# Designing a nanobody against a colicin D immunity domain protein

The target is the colicin D immunity protein domain-containing protein from Synergistes jonesii.

Target sequence: MKTTPFGMKIMGLCRDALGGKLTAGGFQAAYDKIMQGDKDPDEWWSDWEDDEYMADLALAVENYEPNKAIRDSDDCGYLDDAGMMEAIEACYAKYQAAMQG

Starting nanobody, numbered sequentially along the chain: QVQLVESGGGLVQPGGSLRLSCAASGFTPNIYYMAWFRQAPGKEREGVSWLRVRNNIQTYVDSVKDRFTISRHNANNTVYLQMNMLKPEDTAIYYCAALILERRGGTGVAKTYWGQGTQVTVSS

Here is the predicted structure of the unmutated complex.
């Protein structure tokens, strides 16, 4: 597993969400801000390509939809708040396991 | 299977303009980002501009900001790079890239698909 400054920021957000400092929607907003704000595409693009737990988290953020009517209008695998929090927990658990190996 | 085909490169004078196109074909369900990279002779490939497909947010490296515009035509699954005020240092092979998120056996996987590139030369 390769962890860049960008990846460490994302794991910090995961810790905050699991610790109750961020809601699922708050996590998505903060995540999107980091993705928009970091300017070295080679750095963050590398985190994605080489790291399946980052890819799982990215899929969750892309599919997170807090509006139930929108989730129900199309069967594309939308996540509610609980699903988003599960994805955050799973991502962080994989990260912790990788740091111990 | 995703295939990316760039077009629109060529020779242009300093201060000129070019529009690059990248047409995506094949299976393209979960494109996360579309991007332009470039590689000048003797240098490593570098990112230029990228577009977040979900919310259409565009990002640029500082050296091309205010000169280049990335945009997307959803109906054709095509991304463009409008390049204005071109300088000799913009000379490079420009590559289109797509970052696709897939689920493989319940696990997310990110894969980059690259085009073959199109040459842009800015010279007097």
């Amino acid at each position: 597993m390769k962890t860049t400054p960008f990846g460490m920021k994302i794991m910090g957000l995961c810790r905050d969400a699991l610790g109750g400092k961020l809601t699922a929607g708050g996590f998505q907003a903060a995540y999107d801000k980091i993705m928009q704000g970091d300017k070295d595409p080679d750095e963050w693009w590398s985190d994605w390509e080489d790291d399946e737990y980052m890819a799982d988290l990215a899929l969750a953020v892309e599919n997170y939809e807090p509006n139930k009517a929108i989730r129900d209008s199309d069967d594309c695998g939308y996540l509610d708040d609980a699903g988003m929090m599960e994805a955050i927990e799973a991502c962080y658990a994989k990260y912790q396991a990788a740091m111990q190996g | 299977q995703v295939q990316l085909v760039e077009s629109g490169g060529g020779l242009v004078q300093p201060g000129g303009s070019l529009r690059l196109s990248c047409a995506a074909s094949g299976f393209t369900p979960n494109i996360y980002y579309m991007a332009w990279f470039r590689q000048a002779p003797g240098k490593e490939r570098e990112g230029v501009s990228w577009l977040r497909v979900r919310n259409n947010i565009q990002t640029y490296v500082d050296s091309v900001k205010d000169r280049f515009t990335i945009s997307r035509h959803n109906a054709n699954n095509t991304v463009y790079l409008q390049m204005n005020m071109l300088k000799p240092e913009d000379t490079a092979i420009y590559y289109c890239a797509a970052l696709i998120l897939e689920r493989r056996g319940g696990t997310g996987v990110a894969k980059t698909y690259w085009g073959q590139g199109t040459q842009v030369t800015v010279s007097s």

Every structure and outcome here is a computed prediction, not a laboratory measurement.

1. Does changing the nanobody's alanine 97 to isoleucine and leucine 101 to valine enhance its predicted affinity? Prediction: No, it is diminished. Neither the starting design nor this CDR3 variant can be placed reliably on the target, so contacts cannot explain the decline. The starting sequence remains the working design.

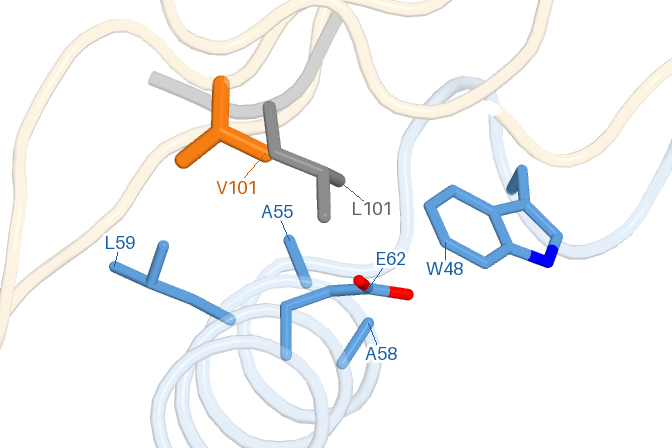
Leucine 101 to valine, with the old side chain gray, the new one orange, and target Trp48, Ala55, Ala58, Leu59 and Glu62 blue. Each close-up shows one of several predicted models, with close polar atoms joined by dashes; only those that persist from model to model count as bonds in the text.

2. Would you expect arginine 52 to tryptophan and isoleucine 57 to alanine to help the binder engage? Prediction: Yes, they should help. A defined binding position emerges. In CDR2, Trp52 lies against target Tyr31, Asp32, Met35 and Gln36 and hydrogen bonds to Glu62, while binder Ala57 meets target Gln36. The broad indole ring plausibly suits the tyrosine and methionine surface, though either substitution could be responsible. Both enter the working design.

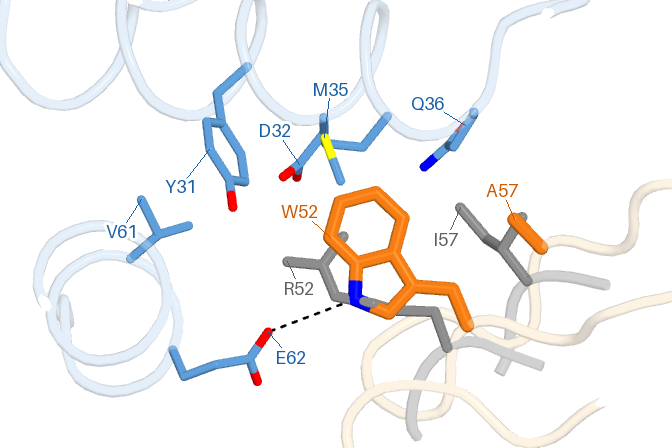
Arginine 52 to tryptophan and isoleucine 57 to alanine, with target Tyr31, Asp32, Met35, Gln36 and Glu62.

3. Would arginine 54 to glycine with valine 109 to isoleucine make a stronger or a weaker candidate? Prediction: Weaker, it seems. Arg54 in CDR2 forms salt bridges with target Asp32 and Glu62, whereas Val109 in CDR3 only grazes target Ala55. The variant has no reliable placement, probably because glycine cannot pair with those acids. Neither substitution is kept.

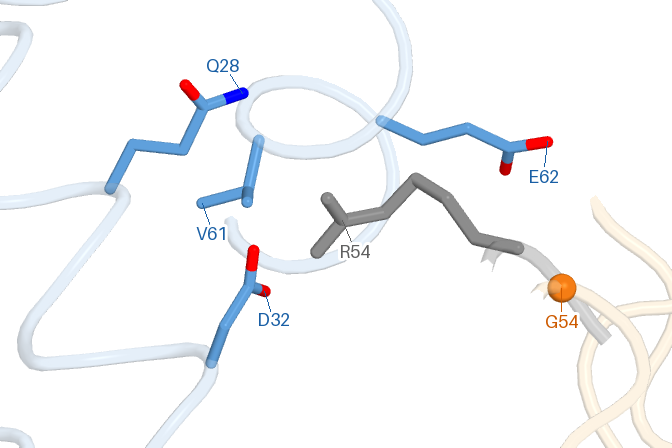
Arginine 54 to glycine, with target Gln28, Asp32, Val61 and Glu62.

4. Might arginine 54 to tyrosine and threonine 107 to histidine make this a weaker binder? Prediction: Yes, far weaker. Tyrosine offers bulk but no positive charge for target Asp32 and Glu62, and histidine replaces a CDR3 threonine that rests on target Glu52. The binding position becomes uncertain, and the working design stands.

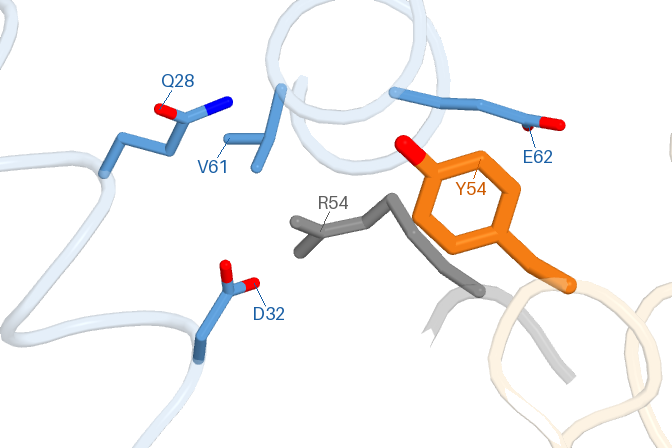
Arginine 54 to tyrosine, with target Asp32 and Glu62.

5. Does the variant with tyrosine 32 to lysine and threonine 112 to isoleucine show enhanced modelled affinity? Prediction: No, comparable. In CDR1, Lys32 still touches target Glu62 but gives up tyrosine's contact with Ala58 and hydrogen bond to Tyr31. In CDR3, Ile112 contacts target Trp45 and Glu49 without threonine's hydrogen bonds. Gains elsewhere may compensate: binder Tyr33 hydrogen bonds to target Glu62, and binder Trp50 meets target Trp45. The pair is not adopted.

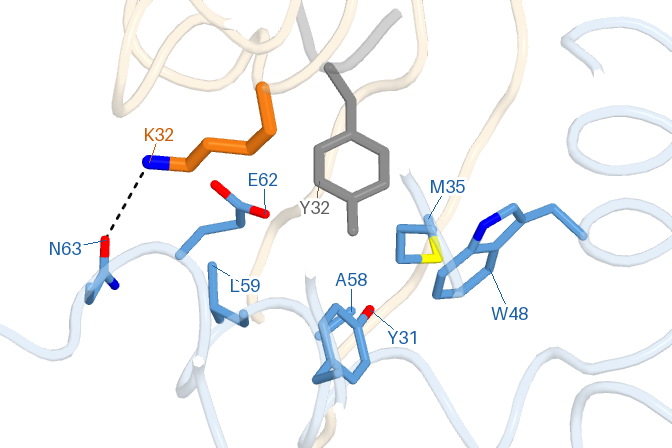
Tyrosine 32 to lysine, with target Tyr31, Ala58 and Glu62.

6. Would you expect arginine 54 to lysine and leucine 99 to tyrosine to help? Prediction: No, they should greatly hinder engagement. No dependable arrangement remains. Lysine keeps the charge but may not span target Asp32 and Glu62 as arginine's forked tip does. Alternatively, tyrosine may crowd target Trp45 and Trp48, where CDR3's Leu99 sits. Both substitutions are dropped.

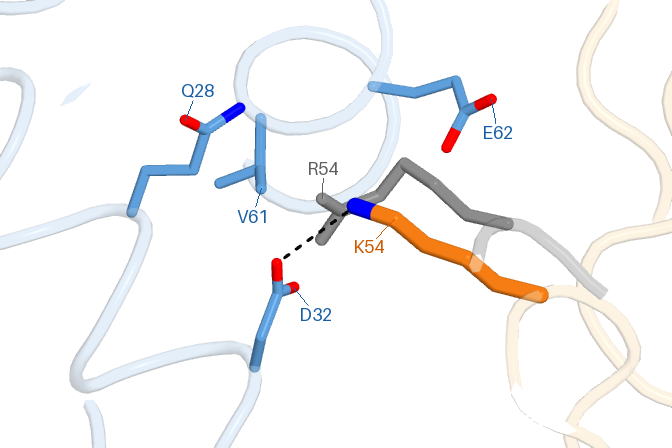
Arginine 54 to lysine, with target Asp32 and Glu62.

7. Would tyrosine 33 to tryptophan with leucine 101 to isoleucine give a stronger or a weaker candidate? Prediction: Weaker, it seems. Binder Tyr33, in CDR1, leans on target Trp45, and binder Leu101 on target Ala58 and Leu59. Both replacements are chemically conservative, yet the variant cannot be placed with confidence, suggesting that shape matters at one site or both. The working design is unchanged.

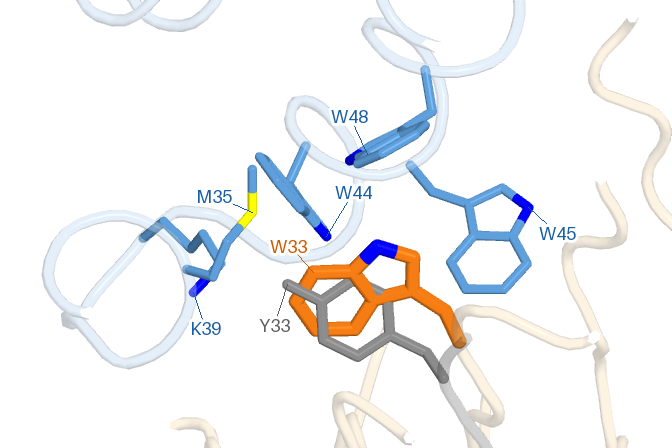
Tyrosine 33 to tryptophan, with target Met35, Trp44, Trp45 and Trp48.

8. Could you tell me whether arginine 54 to asparagine and threonine 107 to arginine weaken the binder? Prediction: Yes, greatly. Short, neutral asparagine cannot reproduce the salt bridges to target Asp32 and Glu62. An arginine at the position touching target Glu52 apparently does not compensate, and the variant finds no clear orientation. It is set aside.

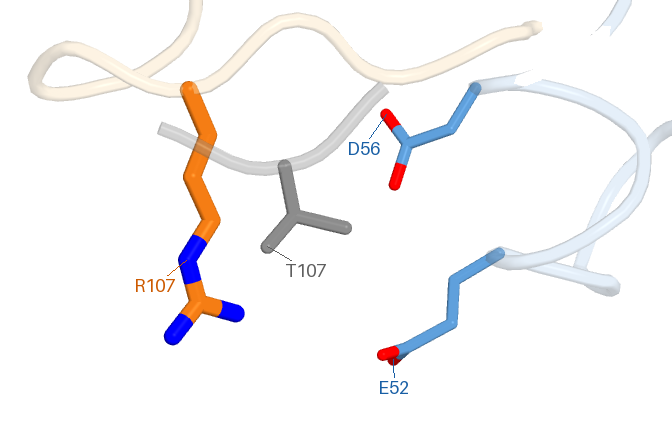
Threonine 107 to arginine, overlaid on the working design's pose, with target Glu52 and Asp56.

9. Does glycine 108 to arginine enhance predicted affinity over the working design? Prediction: No, it is diminished. The backbone of this CDR3 glycine hydrogen bonds to target Asp56. Despite that nearby acid, arginine leaves the binder without a reliable placement, perhaps because so long a side chain does not fit. Glycine stays.

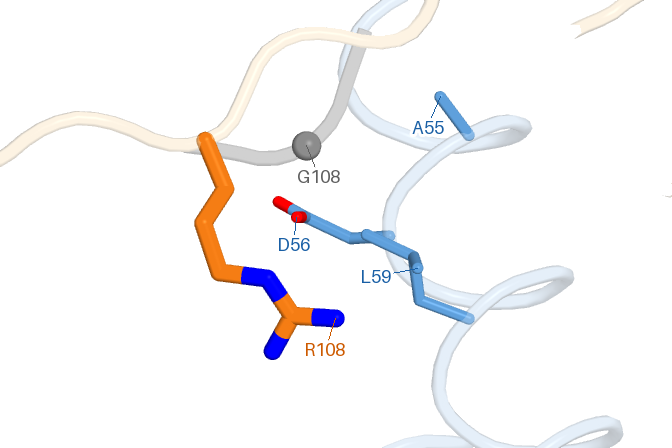
Glycine 108 to arginine, overlaid on the working design's pose, with target Ala55, Asp56 and Leu59.

10. Would you expect tyrosine 33 to arginine and threonine 59 to serine to help? Prediction: No, engagement seems unaffected. Binder Arg33 keeps the contact with target Trp45, adds Trp44 and hydrogen bonds to the backbone of Met35. In CDR2, position 59 trades a glancing contact with target Gln36 for one with Lys39. The added contacts bring no evident benefit, and neither substitution is retained.

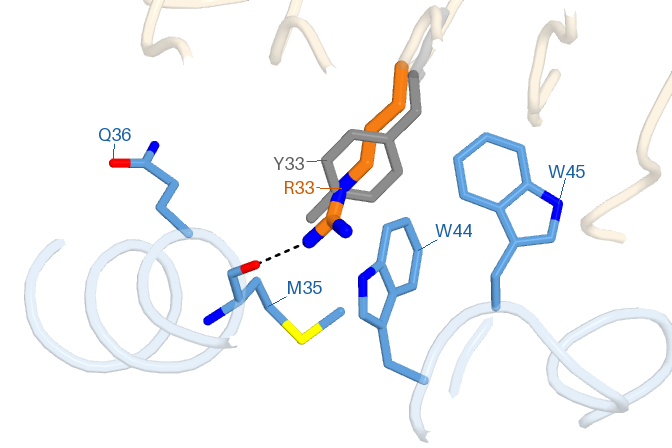
Tyrosine 33 to arginine, with target Met35, Gln36, Trp44 and Trp45.

11. Would arginine 54 to isoleucine with leucine 101 to tyrosine be a stronger or a weaker candidate? Prediction: Much weaker, it seems. Isoleucine offers only hydrocarbon to target Asp32 and Glu62, while tyrosine may be too large for leucine's place against target Ala58 and Leu59. Either could explain why no convincing complex forms. The variant is discarded.

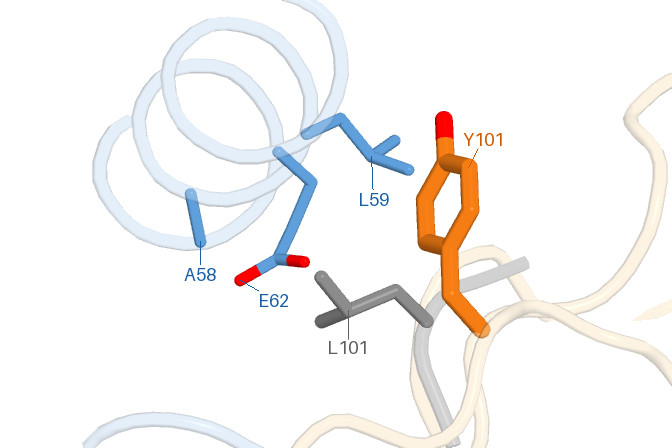
Leucine 101 to tyrosine, overlaid on the working design's pose, with target Ala58, Leu59 and Glu62.

12. Might arginine 54 to serine and glycine 108 to serine weaken the binder? Prediction: Yes, by a wide margin. The placement is again uncertain. Binder Ser108 could in principle keep the backbone hydrogen bond to target Asp56, so losing the salt bridges to target Asp32 and Glu62 is the likelier cause. The working design keeps its arginine and glycine.

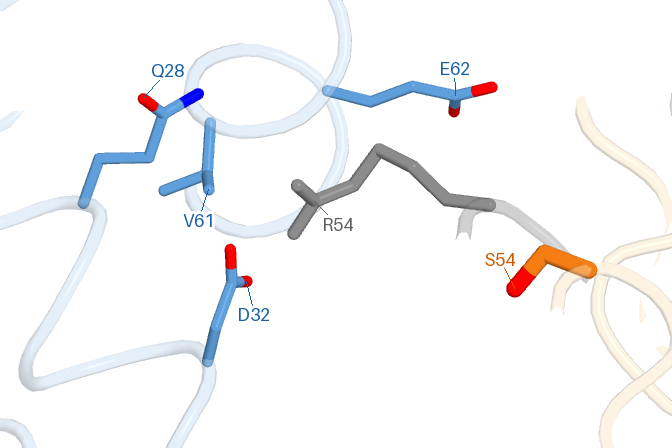
Arginine 54 to serine, with target Asp32 and Glu62.

13. Does the variant with tyrosine 32 to arginine and tryptophan 52 to aspartate show enhanced computed affinity? Prediction: No, sharply diminished. It has no settled binding position. Aspartate removes the ring covering target Tyr31 and Met35 and would bring negative charge near Asp32 and Glu62. Binder Tyr32's hydrogen bond to target Tyr31 also goes, but variant 5 tolerates that loss, so suspicion falls mainly on the aspartate. Neither substitution is kept.

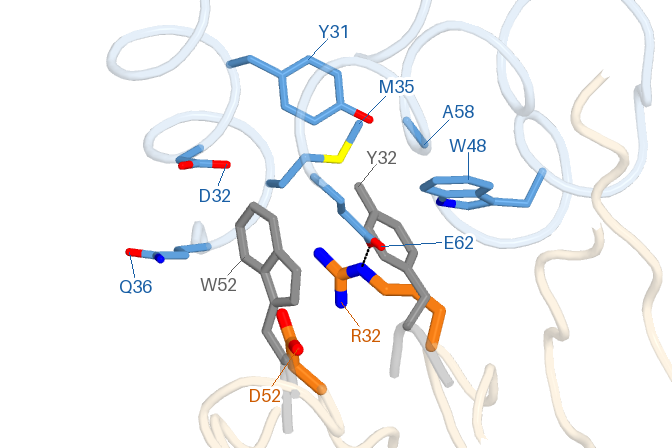
Tyrosine 32 to arginine and tryptophan 52 to aspartate, with target Tyr31, Asp32, Met35 and Glu62.

14. Would you expect tryptophan 50 to leucine and leucine 99 to lysine to help? Prediction: Yes, they should help. In CDR2, position 50 exchanges contact with target Pro41 for Trp44. Binder position 99 trades packing against target Trp45 and Trp48 for a salt bridge with Asp50. The binder shifts: its Tyr32 reaches target Met35, and its Asn55 and Thr59 hydrogen bond to target Gln36. Meanwhile its Tyr33 and Ala35 leave target Trp45, and its Trp52 leaves target Tyr31. Reduced bulk, charge pairing or both may account for the gain. The pair joins the working design.

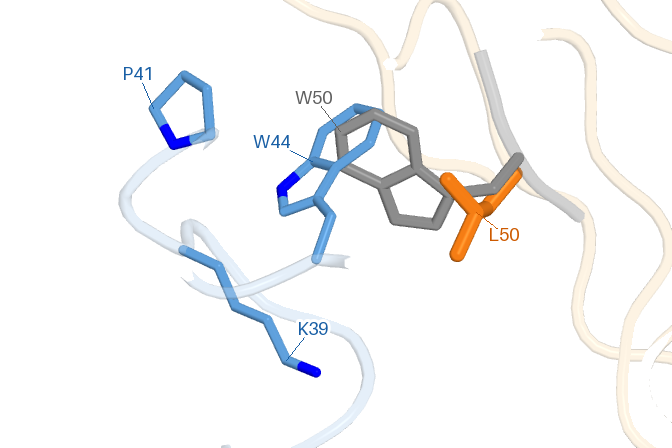
Tryptophan 50 to leucine, with target Lys39, Pro41 and Trp44.

15. Would tyrosine 33 to methionine with glycine 108 to alanine make a stronger or a weaker candidate? Prediction: Stronger, it seems. Binder Ala108 keeps the backbone hydrogen bond to target Asp56 and now nestles against Ala55, Asp56 and Leu59, suggesting room for a methyl group. Binder Met33 brushes target Met35, Trp44, Trp45 and Trp48, where tyrosine only brushes Trp44. Another shift restores the packing of binder Ala35 and Trp52 and lets the backbone of its Gly47 hydrogen bond to target Asp42, but undoes the recent gains of binder Tyr32, Asn55 and Thr59. Both substitutions carry forward, their separate contributions unresolved.

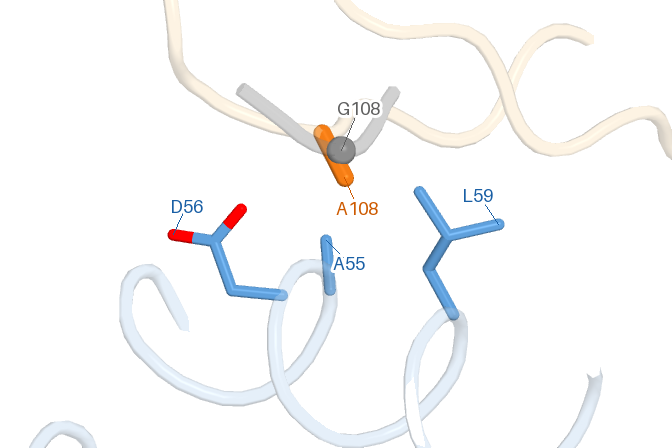
Glycine 108 to alanine, with target Ala55, Asp56 and Leu59.

16. Could you tell me whether alanine 110 to leucine makes this a weaker binder? Prediction: Not weaker; stronger, in fact. Ala110 in CDR3 has no consistent partner, whereas leucine reaches target Trp48 and Asp51, plausibly burying more of the aromatic ring. Binder Tyr32 and Met33 settle against target Met35, and the latter also against target Trp48. Binder Ala57 loses contact with target Trp44, and binder Lys99 loses a salt bridge, by now with target Glu49. Leucine is kept.

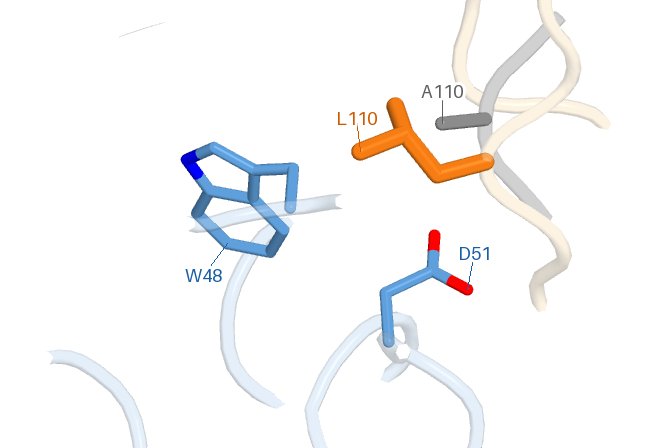
Alanine 110 to leucine, with target Trp48 and Asp51.

The best design overall is variant 16, combining Met33, Leu50, Trp52, Ala57, Lys99, Ala108 and Leu110. It is predicted to bind far better than the start, with moderate confidence in the modelled interface.

Final sequence: QVQLVESGGGLVQPGGSLRLSCAASGFTPNIYMMAWFRQAPGKEREGVSLLWVRNNAQTYVDSVKDRFTISRHNANNTVYLQMNMLKPEDTAIYYCAAKILERRGGTAVLKTYWGQGTQVTVSS

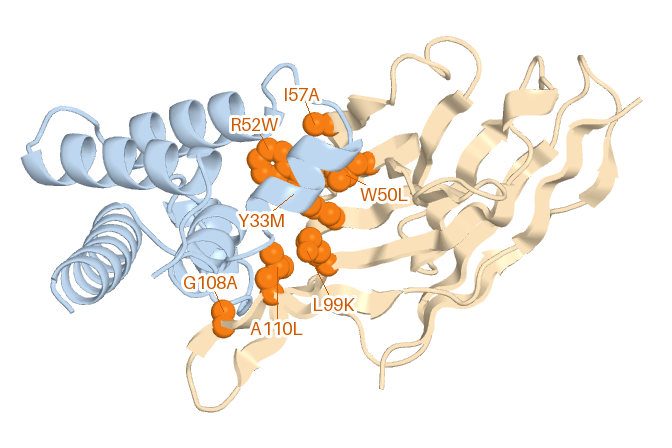
The final complex, with the target pale blue, the binder pale orange and side chains that differ from the start as orange spheres.

The predictions favor a binder that covers target Trp44, Trp45 and Trp48 with largely nonpolar surface. Binder Met33, Leu50, Leu110 and the long side chain of Lys99 supply this, alongside framework Phe37 and Trp114. They also favor a large aromatic at binder position 52, against target Tyr31 and Met35, and arginine at 54, bridging target Asp32 and Glu62. Every variant lacking that arginine fares worse, though each carries a second substitution. Along the target helix bearing Ala55 to Leu59, the preferred binder residues are leucine at 101 and a small alanine at 108.

The predictions argue against arginine at binder position 108. More tentatively, since the evidence comes from paired substitutions, they disfavor an acid at 52, tyrosine at 99, and beta-branched or aromatic side chains at 101.